Mutations in a minibinder against CheY

The target was the chemotaxis protein CheY from Rhodobacterales.

Target sequence: MADILVIEDEDNIATALDFLLTRDGHRHDRIATGRGAVDRIRQTRPDLVLLDVMLPEVSGYQIVQDVRADPDLAGVRVLMMTARGSVVERRKGLALGADGFIAKPFELAELRAEMARLLS

Starting binder sequence: MPSPSSPARDRALEELLERLARELAVNPDSRHQARLFIQALKEGIMSAEDAYEAFKNAAEQAGLGERAEELLRRIRRIIQ

Co-folded model of the target and the binder:
């Protein structure tokens, strides 16, 4: 139903997400690096980005900041995923303009619920 | 061709996949992956064949030895 972009450098996590998104009937794609991620978002205009904070070369925080600085991308929702789910890191991501935040390790039901909230 | 599934066969397959997940979970980096694969299997998001391939690839990346290979062979025999 929605267009989802997955930005995740761990292949096996991305595989699980691929099966989940396919099962739920979403169009989706994946990139494994933060390099060029904002350009890809501009080109494809996804409804939701599933965004790992810890990416090679470019952090997820920087990507959120760049997406929010572009008024043409105001409709793009961003769900951040991080291995460090401290209150401080959640507040930082949300302050930069992320629409949601989920800590790793997460359960598929937890991710699914957060995605449904953001896509409603 | 598929044979009629049985609850006992399904439980045996899931048990073997859970044992393989425990082998992967020794490494904290692969523990989350193993949990996601098992959840996906139990919720019907992955078929048994899909889960077998995912665990096989993860075991190869982790470099697991004879225990993982034996579990994979047993799983493959069940899902054929």
């Amino acid at each position: 139903m929605a267009d989802i972009l997955v930005i995740e450098d761990e292949d096996n996590i991305a595989t699980a997400l691929d099966f989940l998104l396919t099962r739920d009937g979403h169009r989706h794609d994946r990139i494994a690096t933060g390099r060029g991620a904002v350009d890809r978002i501009r080109q494809t205009r996804p409804d939701l980005v599933l965004l790992d904070v810890m990416l090679p070369e470019v952090s997820g925080y920087q990507i959120v900041q760049d997406v929010r600085a572009d008024p043409d991308l105001a409709g793009v929702r961003v769900l951040m995923m991080t291995a460090r789910g401290s209150v401080v890191e959640r507040r930082k991501g949300l302050a930069l303009g992320a629409d949601g935040f989920i800590a790793k390790p997460f359960e598929l039901a937890e991710l699914r619920a957060e995605m449904a909230r953001l896509l409603s | 061709m598929p044979s009629p599934s049985s609850p006992a066969r399904d439980r045996a397959l899931e048990e073997l996949l859970e044992r393989l997940a425990r082998e992967l979970a020794v490494n904290p980096d692969s523990r989350h992956q193993a949990r996601l694969f098992i959840q996906a299997l139990k919720e019907g998001i992955m078929s048994a064949e899909d889960a077998y391939e995912a665990f096989k690839n993860a075991a190869e990346q982790a470099g697991l030895g004879e225990r993982a290979e034996e579990l994979l062979r047993r799983i493959r025999r069940i899902i054929q």

Nothing here was measured; every structure and every outcome is a computed prediction.

Mutant 1. We began with phenylalanine in place of the binder's Asp29, which grazed the target's Glu10 from helix 2, and isoleucine in place of Met46, a loop residue resting on the target's Phe19. What we saw was far looser predicted binding, with no reliable placement on CheY. Neither mutation could be blamed individually, and the starting design remained the parent.

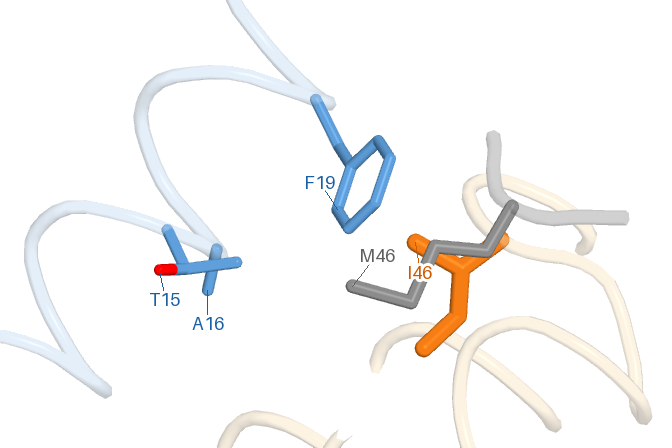
Isoleucine (orange) in place of the binder's Met46 (gray), with the target's Thr15, Ala16 and Phe19 (blue). In every panel, a dashed line is a polar contact in that particular model; only those that persist from model to model count as bonds in the text.

Mutant 2. Next came leucine in place of Phe37, which lay in helix 2 against the target's Asn12 and Ala16. With this mutation, binding was expected to be poorer. Leucine kept both contacts, but the binder's His32 lost the target's Ile13, so the larger ring may have helped seat the helix.

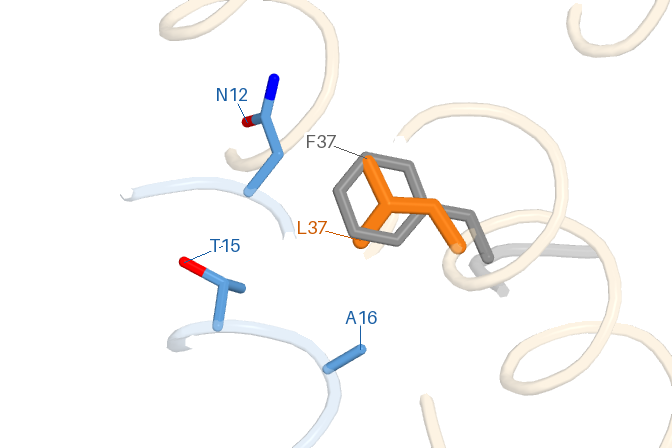
Leucine in place of Phe37, with the target's Asn12, Thr15 and Ala16.

Mutant 3. Here we had aspartate in place of Gln33, a helix 2 residue that hydrogen-bonded to the target's Asn12 and also touched its Ile13. The prediction was favorable, and this became the parent. Aspartate only brushed Asn12, while the binder's Phe37 gained the target's Thr15. The binder's Arg35, Gln39 and Gln61 all lost polar interactions, so the contacts did not readily explain the gain.

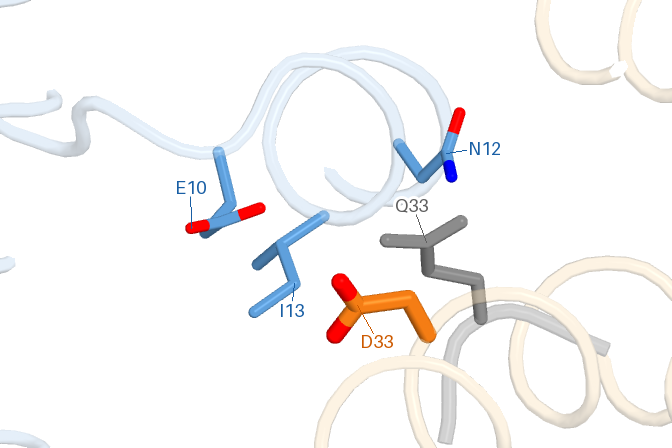
Aspartate in place of Gln33, with the target's Glu10, Asn12 and Ile13.

Mutant 4. This had phenylalanine in place of His32, which leaned from helix 2 on the target's Lys104, and arginine in place of Glu53, a helix 3 residue without lasting target contact. The pair left a far weaker predicted binder, with no dependable bound structure to show why.

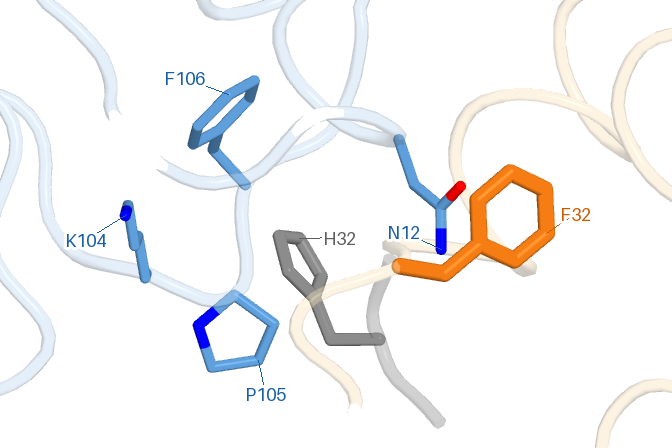
Phenylalanine in place of His32, overlaid on the parent's pose, with the target's Lys104, Pro105 and Phe106.

Mutant 5. Let's talk about histidine in place of Phe37, which covered the target's Asn12, Thr15 and Ala16, and arginine in place of Glu43, which skimmed the target's Arg23 from helix 2. Together they badly hurt predicted binding, and no convincing complex emerged. A more polar ring, or repulsion from Arg23, may have contributed.

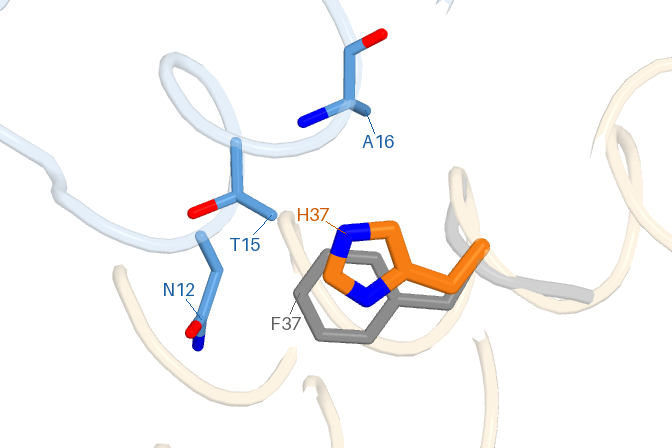
Histidine in place of Phe37, overlaid on the parent's pose, with the target's Asn12, Thr15 and Ala16.

Mutant 6. Now we had only phenylalanine in place of His32, the neighbor of the target's Lys104. On introducing it, we saw far looser predicted binding and no trustworthy placement. In this parent, the phenylalanine was enough to cause the loss without Arg53.

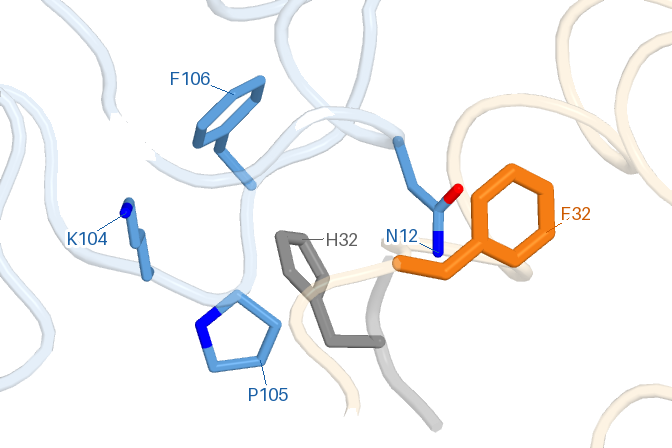
Phenylalanine in place of His32, overlaid on the parent's pose, with the target's Asn12, Lys104, Pro105 and Phe106.

Mutant 7. This combined phenylalanine in place of His32, still against the target's Lys104, with leucine in place of Ala58, which grazed the target's Asn12 from helix 3. With both made, binding was expected to be better, and both were carried forward. Phe32 nestled against the target's Ile13, Lys104, Pro105 and Phe106. The binder's Asp33 and Gln61 gained hydrogen bonds to the target's Asn12, as did its Gln39 to the target's Glu107. Compared with mutant 6, leucine made the difference, yet it too only grazed Asn12. Perhaps it steadied the binder's helices, though it was never tried alone.

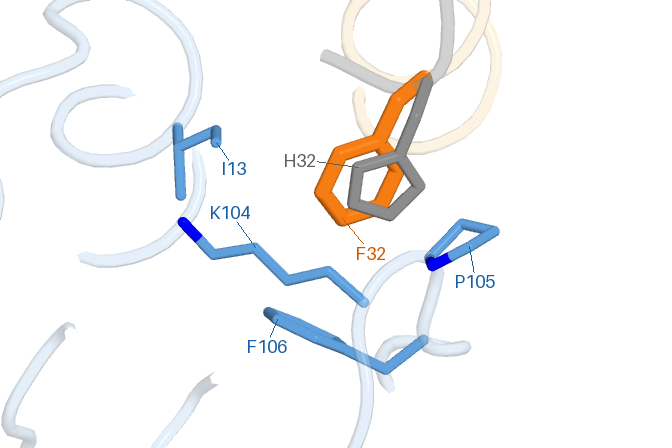
Phenylalanine in place of His32, with the target's Ile13, Lys104, Pro105 and Phe106.

Mutant 8. Then came aspartate in place of Phe32, the ring on that largely nonpolar target patch. It left an about equally good predicted binder, and the parent stayed. Aspartate touched only the target's Pro105, and the binder's Ile45 lost the target's Arg23. The ring's broad contact was apparently dispensable.

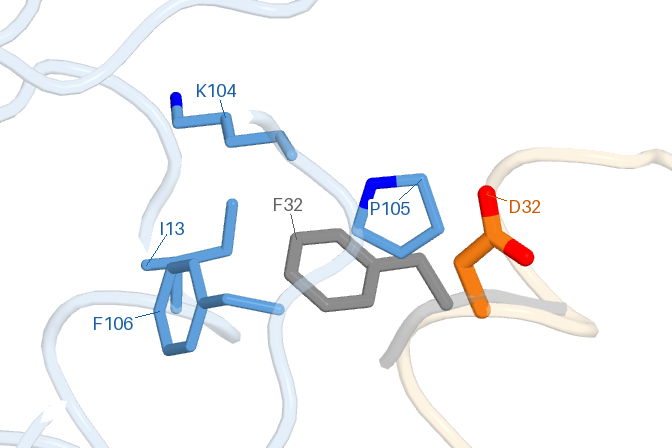
Aspartate in place of Phe32, with the target's Ile13, Lys104, Pro105 and Phe106.

Mutant 9. This had glutamate in place of Gln39, which hydrogen-bonded from helix 2 to the target's Glu107 and Leu108 backbone, and aspartate in place of Ile45, a loop residue against the target's Phe19, Leu20 and Arg23. It also had arginine in place of Glu18 (helix 1) and glutamate in place of Arg77 (helix 4), neither a steady contact. These left a far weaker predicted binder with no settled placement. Plausibly, Glu39 repelled the target's Glu107, or Asp45 suited the nonpolar surface poorly.

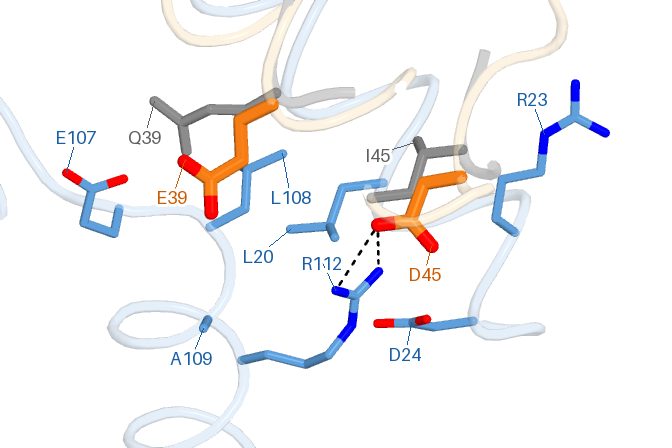
Aspartate in place of Ile45 and glutamate in place of Gln39, with the target's Leu20, Arg23, Glu107 and Leu108.

Mutant 10. Let's consider isoleucine in place of each of Phe32, Ala40 and Gly44, with glutamate in place of Asp50. Phe32 occupied the target's Pro105 patch; Ala40 (helix 2) and Gly44 (loop) brushed the target's Leu108 and Arg23, respectively; Asp50 (helix 3) met its Phe19. The set severely hurt predicted binding, leaving no reliable complex. Crowding where small residues had been was one possible cause.

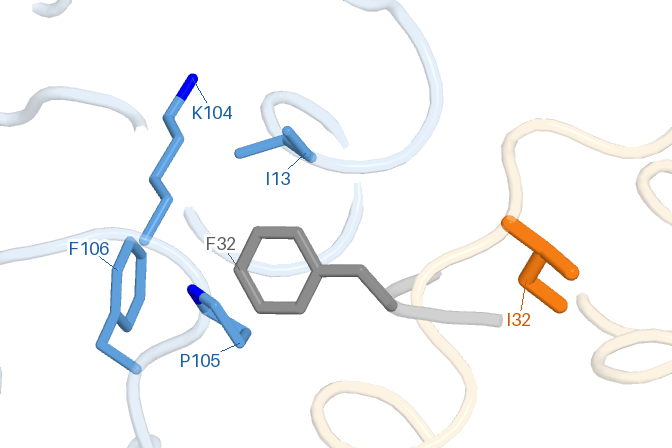
Isoleucine in place of Phe32, overlaid on the parent's pose, with the target's Ile13, Lys104, Pro105 and Phe106.

Mutant 11. Next we had valine in place of Phe32, lysine in place of Gln39, isoleucine in place of Gly44 and phenylalanine in place of Asp50. The originals sat by the target's Pro105, Glu107, Arg23 and Phe19, respectively. What we saw was much looser predicted binding, without a credible placement. Losing the loop's flexible glycine may have mattered, but no mutant isolated it.

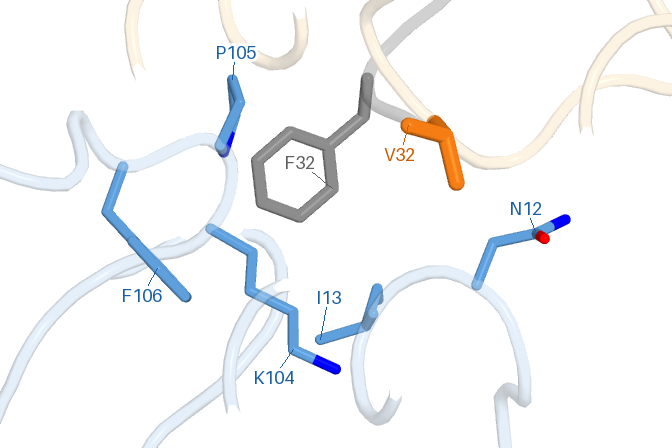
Valine in place of Phe32, overlaid on the parent's pose, with the target's Ile13, Lys104, Pro105 and Phe106.

Mutant 12. This had valine in place of Leu36, which sat in helix 2 among the target's Ile13, Ala16, Phe106 and Leu108. Alongside came threonine in place of Phe32 and tyrosine in place of both Gln39 and Ala40, all bordering the target's stretch from Lys104 to Leu108. With these made, binding was expected to be far poorer. No clear complex formed in the model; valine may have been too short, or the tyrosines too bulky.

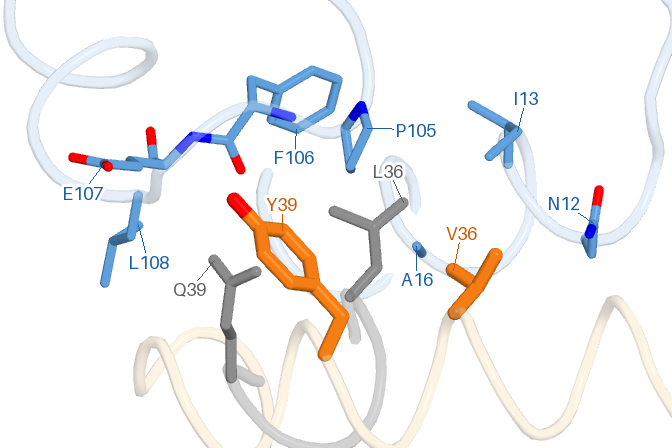
Valine in place of Leu36 and tyrosine in place of Gln39, with the target's Ile13, Phe106, Glu107 and Leu108.

Mutant 13. Here we had valine in place of Glu23, a helix 1 residue without lasting target contact. The prediction was essentially no effect, and the parent stayed. Valine did not engage CheY either, which probably explained the result.

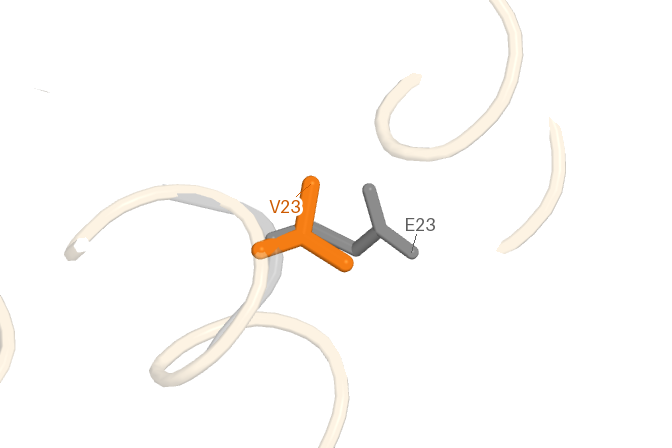
Valine in place of Glu23, with no target residue close enough to draw.

Mutant 14. This carried tyrosine in place of Phe32, threonine in place of Asp33, glutamine in place of Phe37 and lysine in place of Ala40. Phe32 had met the target's Pro105 patch, Asp33 and Phe37 its Asn12, and Ala40, faintly, its Leu108. The mutations left a much weaker predicted binder of uncertain placement. Helix 2's binding face may have become too polar.

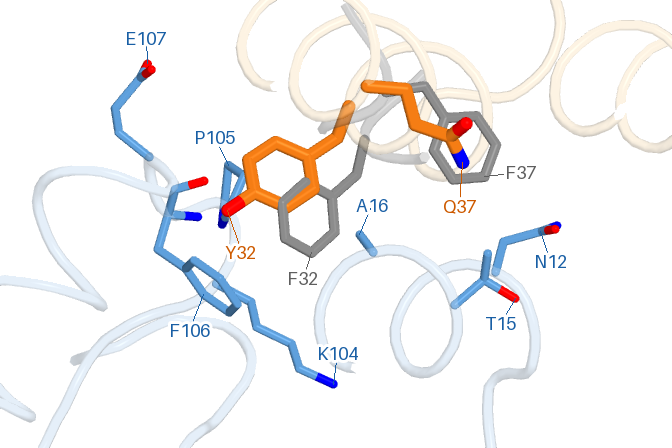
Tyrosine in place of Phe32 and glutamine in place of Phe37, overlaid on the parent's pose, with the target's Asn12, Ala16, Pro105 and Phe106.

Mutant 15. Let's turn to asparagine in place of Gln61, which hydrogen-bonded from helix 3 to the target's Asn12. It hurt predicted binding. Asparagine made no lasting contact, probably because its amide, on a side chain one carbon shorter, could not reach.

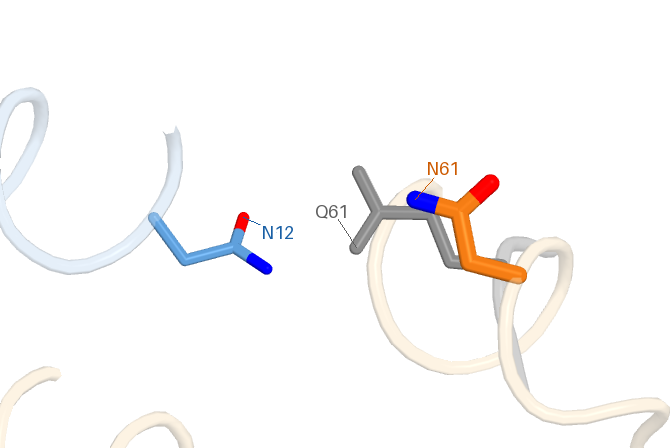
Asparagine in place of Gln61, with the target's Asn12.

Mutant 16. This had valine in place of Glu23 (helix 1), serine in place of both Asn27 (loop) and Arg35 (helix 2), and proline in place of Ala48 (helix 3). None of the originals steadily touched CheY in the parent. What we saw was tighter predicted binding, and all were kept. The new residues made no lasting contacts either, leaving the gain unexplained. Valine alone had been neutral, so the others, or the combination, may have subtly adjusted the fold.

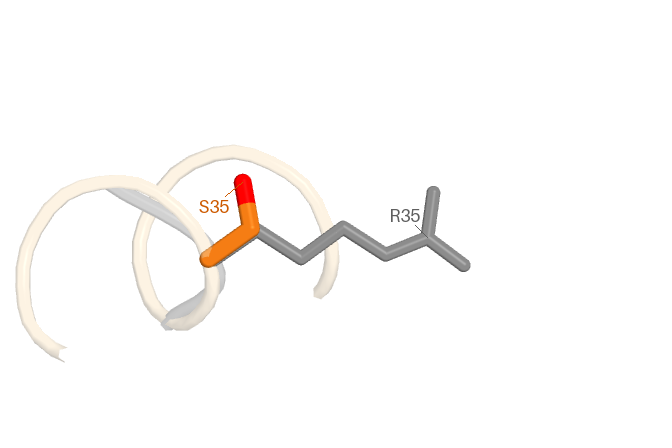
Serine in place of Arg35, with no target residue close enough to draw.

The best design was mutant 16, which accumulated Val23, Ser27, Phe32, Asp33, Ser35, Pro48 and Leu58. It was predicted to bind far better than the start, through a confidently modelled interface.

Final binder sequence: MPSPSSPARDRALEELLERLARVLAVSPDSRFDASLFIQALKEGIMSPEDAYEAFKNLAEQAGLGERAEELLRRIRRIIQ

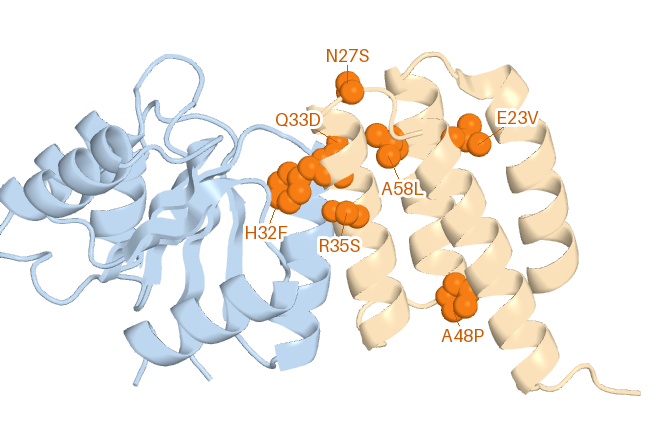
The whole final complex, with CheY pale blue, the binder pale orange and side chains differing from the start as orange spheres.

So what did this target want? The predictions favored a nonpolar face on the binder's helix 2: Leu36 among the target's Ile13, Ala16, Phe106 and Leu108, and phenylalanine rather than leucine at 37. Phenylalanine at 32 was favored only alongside Leu58, where aspartate served about as well. In the binder's loop, hydrophobic Ile45 and Met46 covered the target's Phe19, joined by Asp50 from helix 3, while the Gly44 backbone hydrogen-bonded to the target's Arg23.

For polar contacts, the predictions favored the binder's Asp33 and full-length Gln61 at the target's Asn12, and retained its neutral Gln39 at the target's Glu107 and Leu108. They disfavored shortening Gln61 and, with less certainty because those mutations came in groups, bulk at binder positions 40 and 44, charge at 39 and 45, and polar side chains at 37.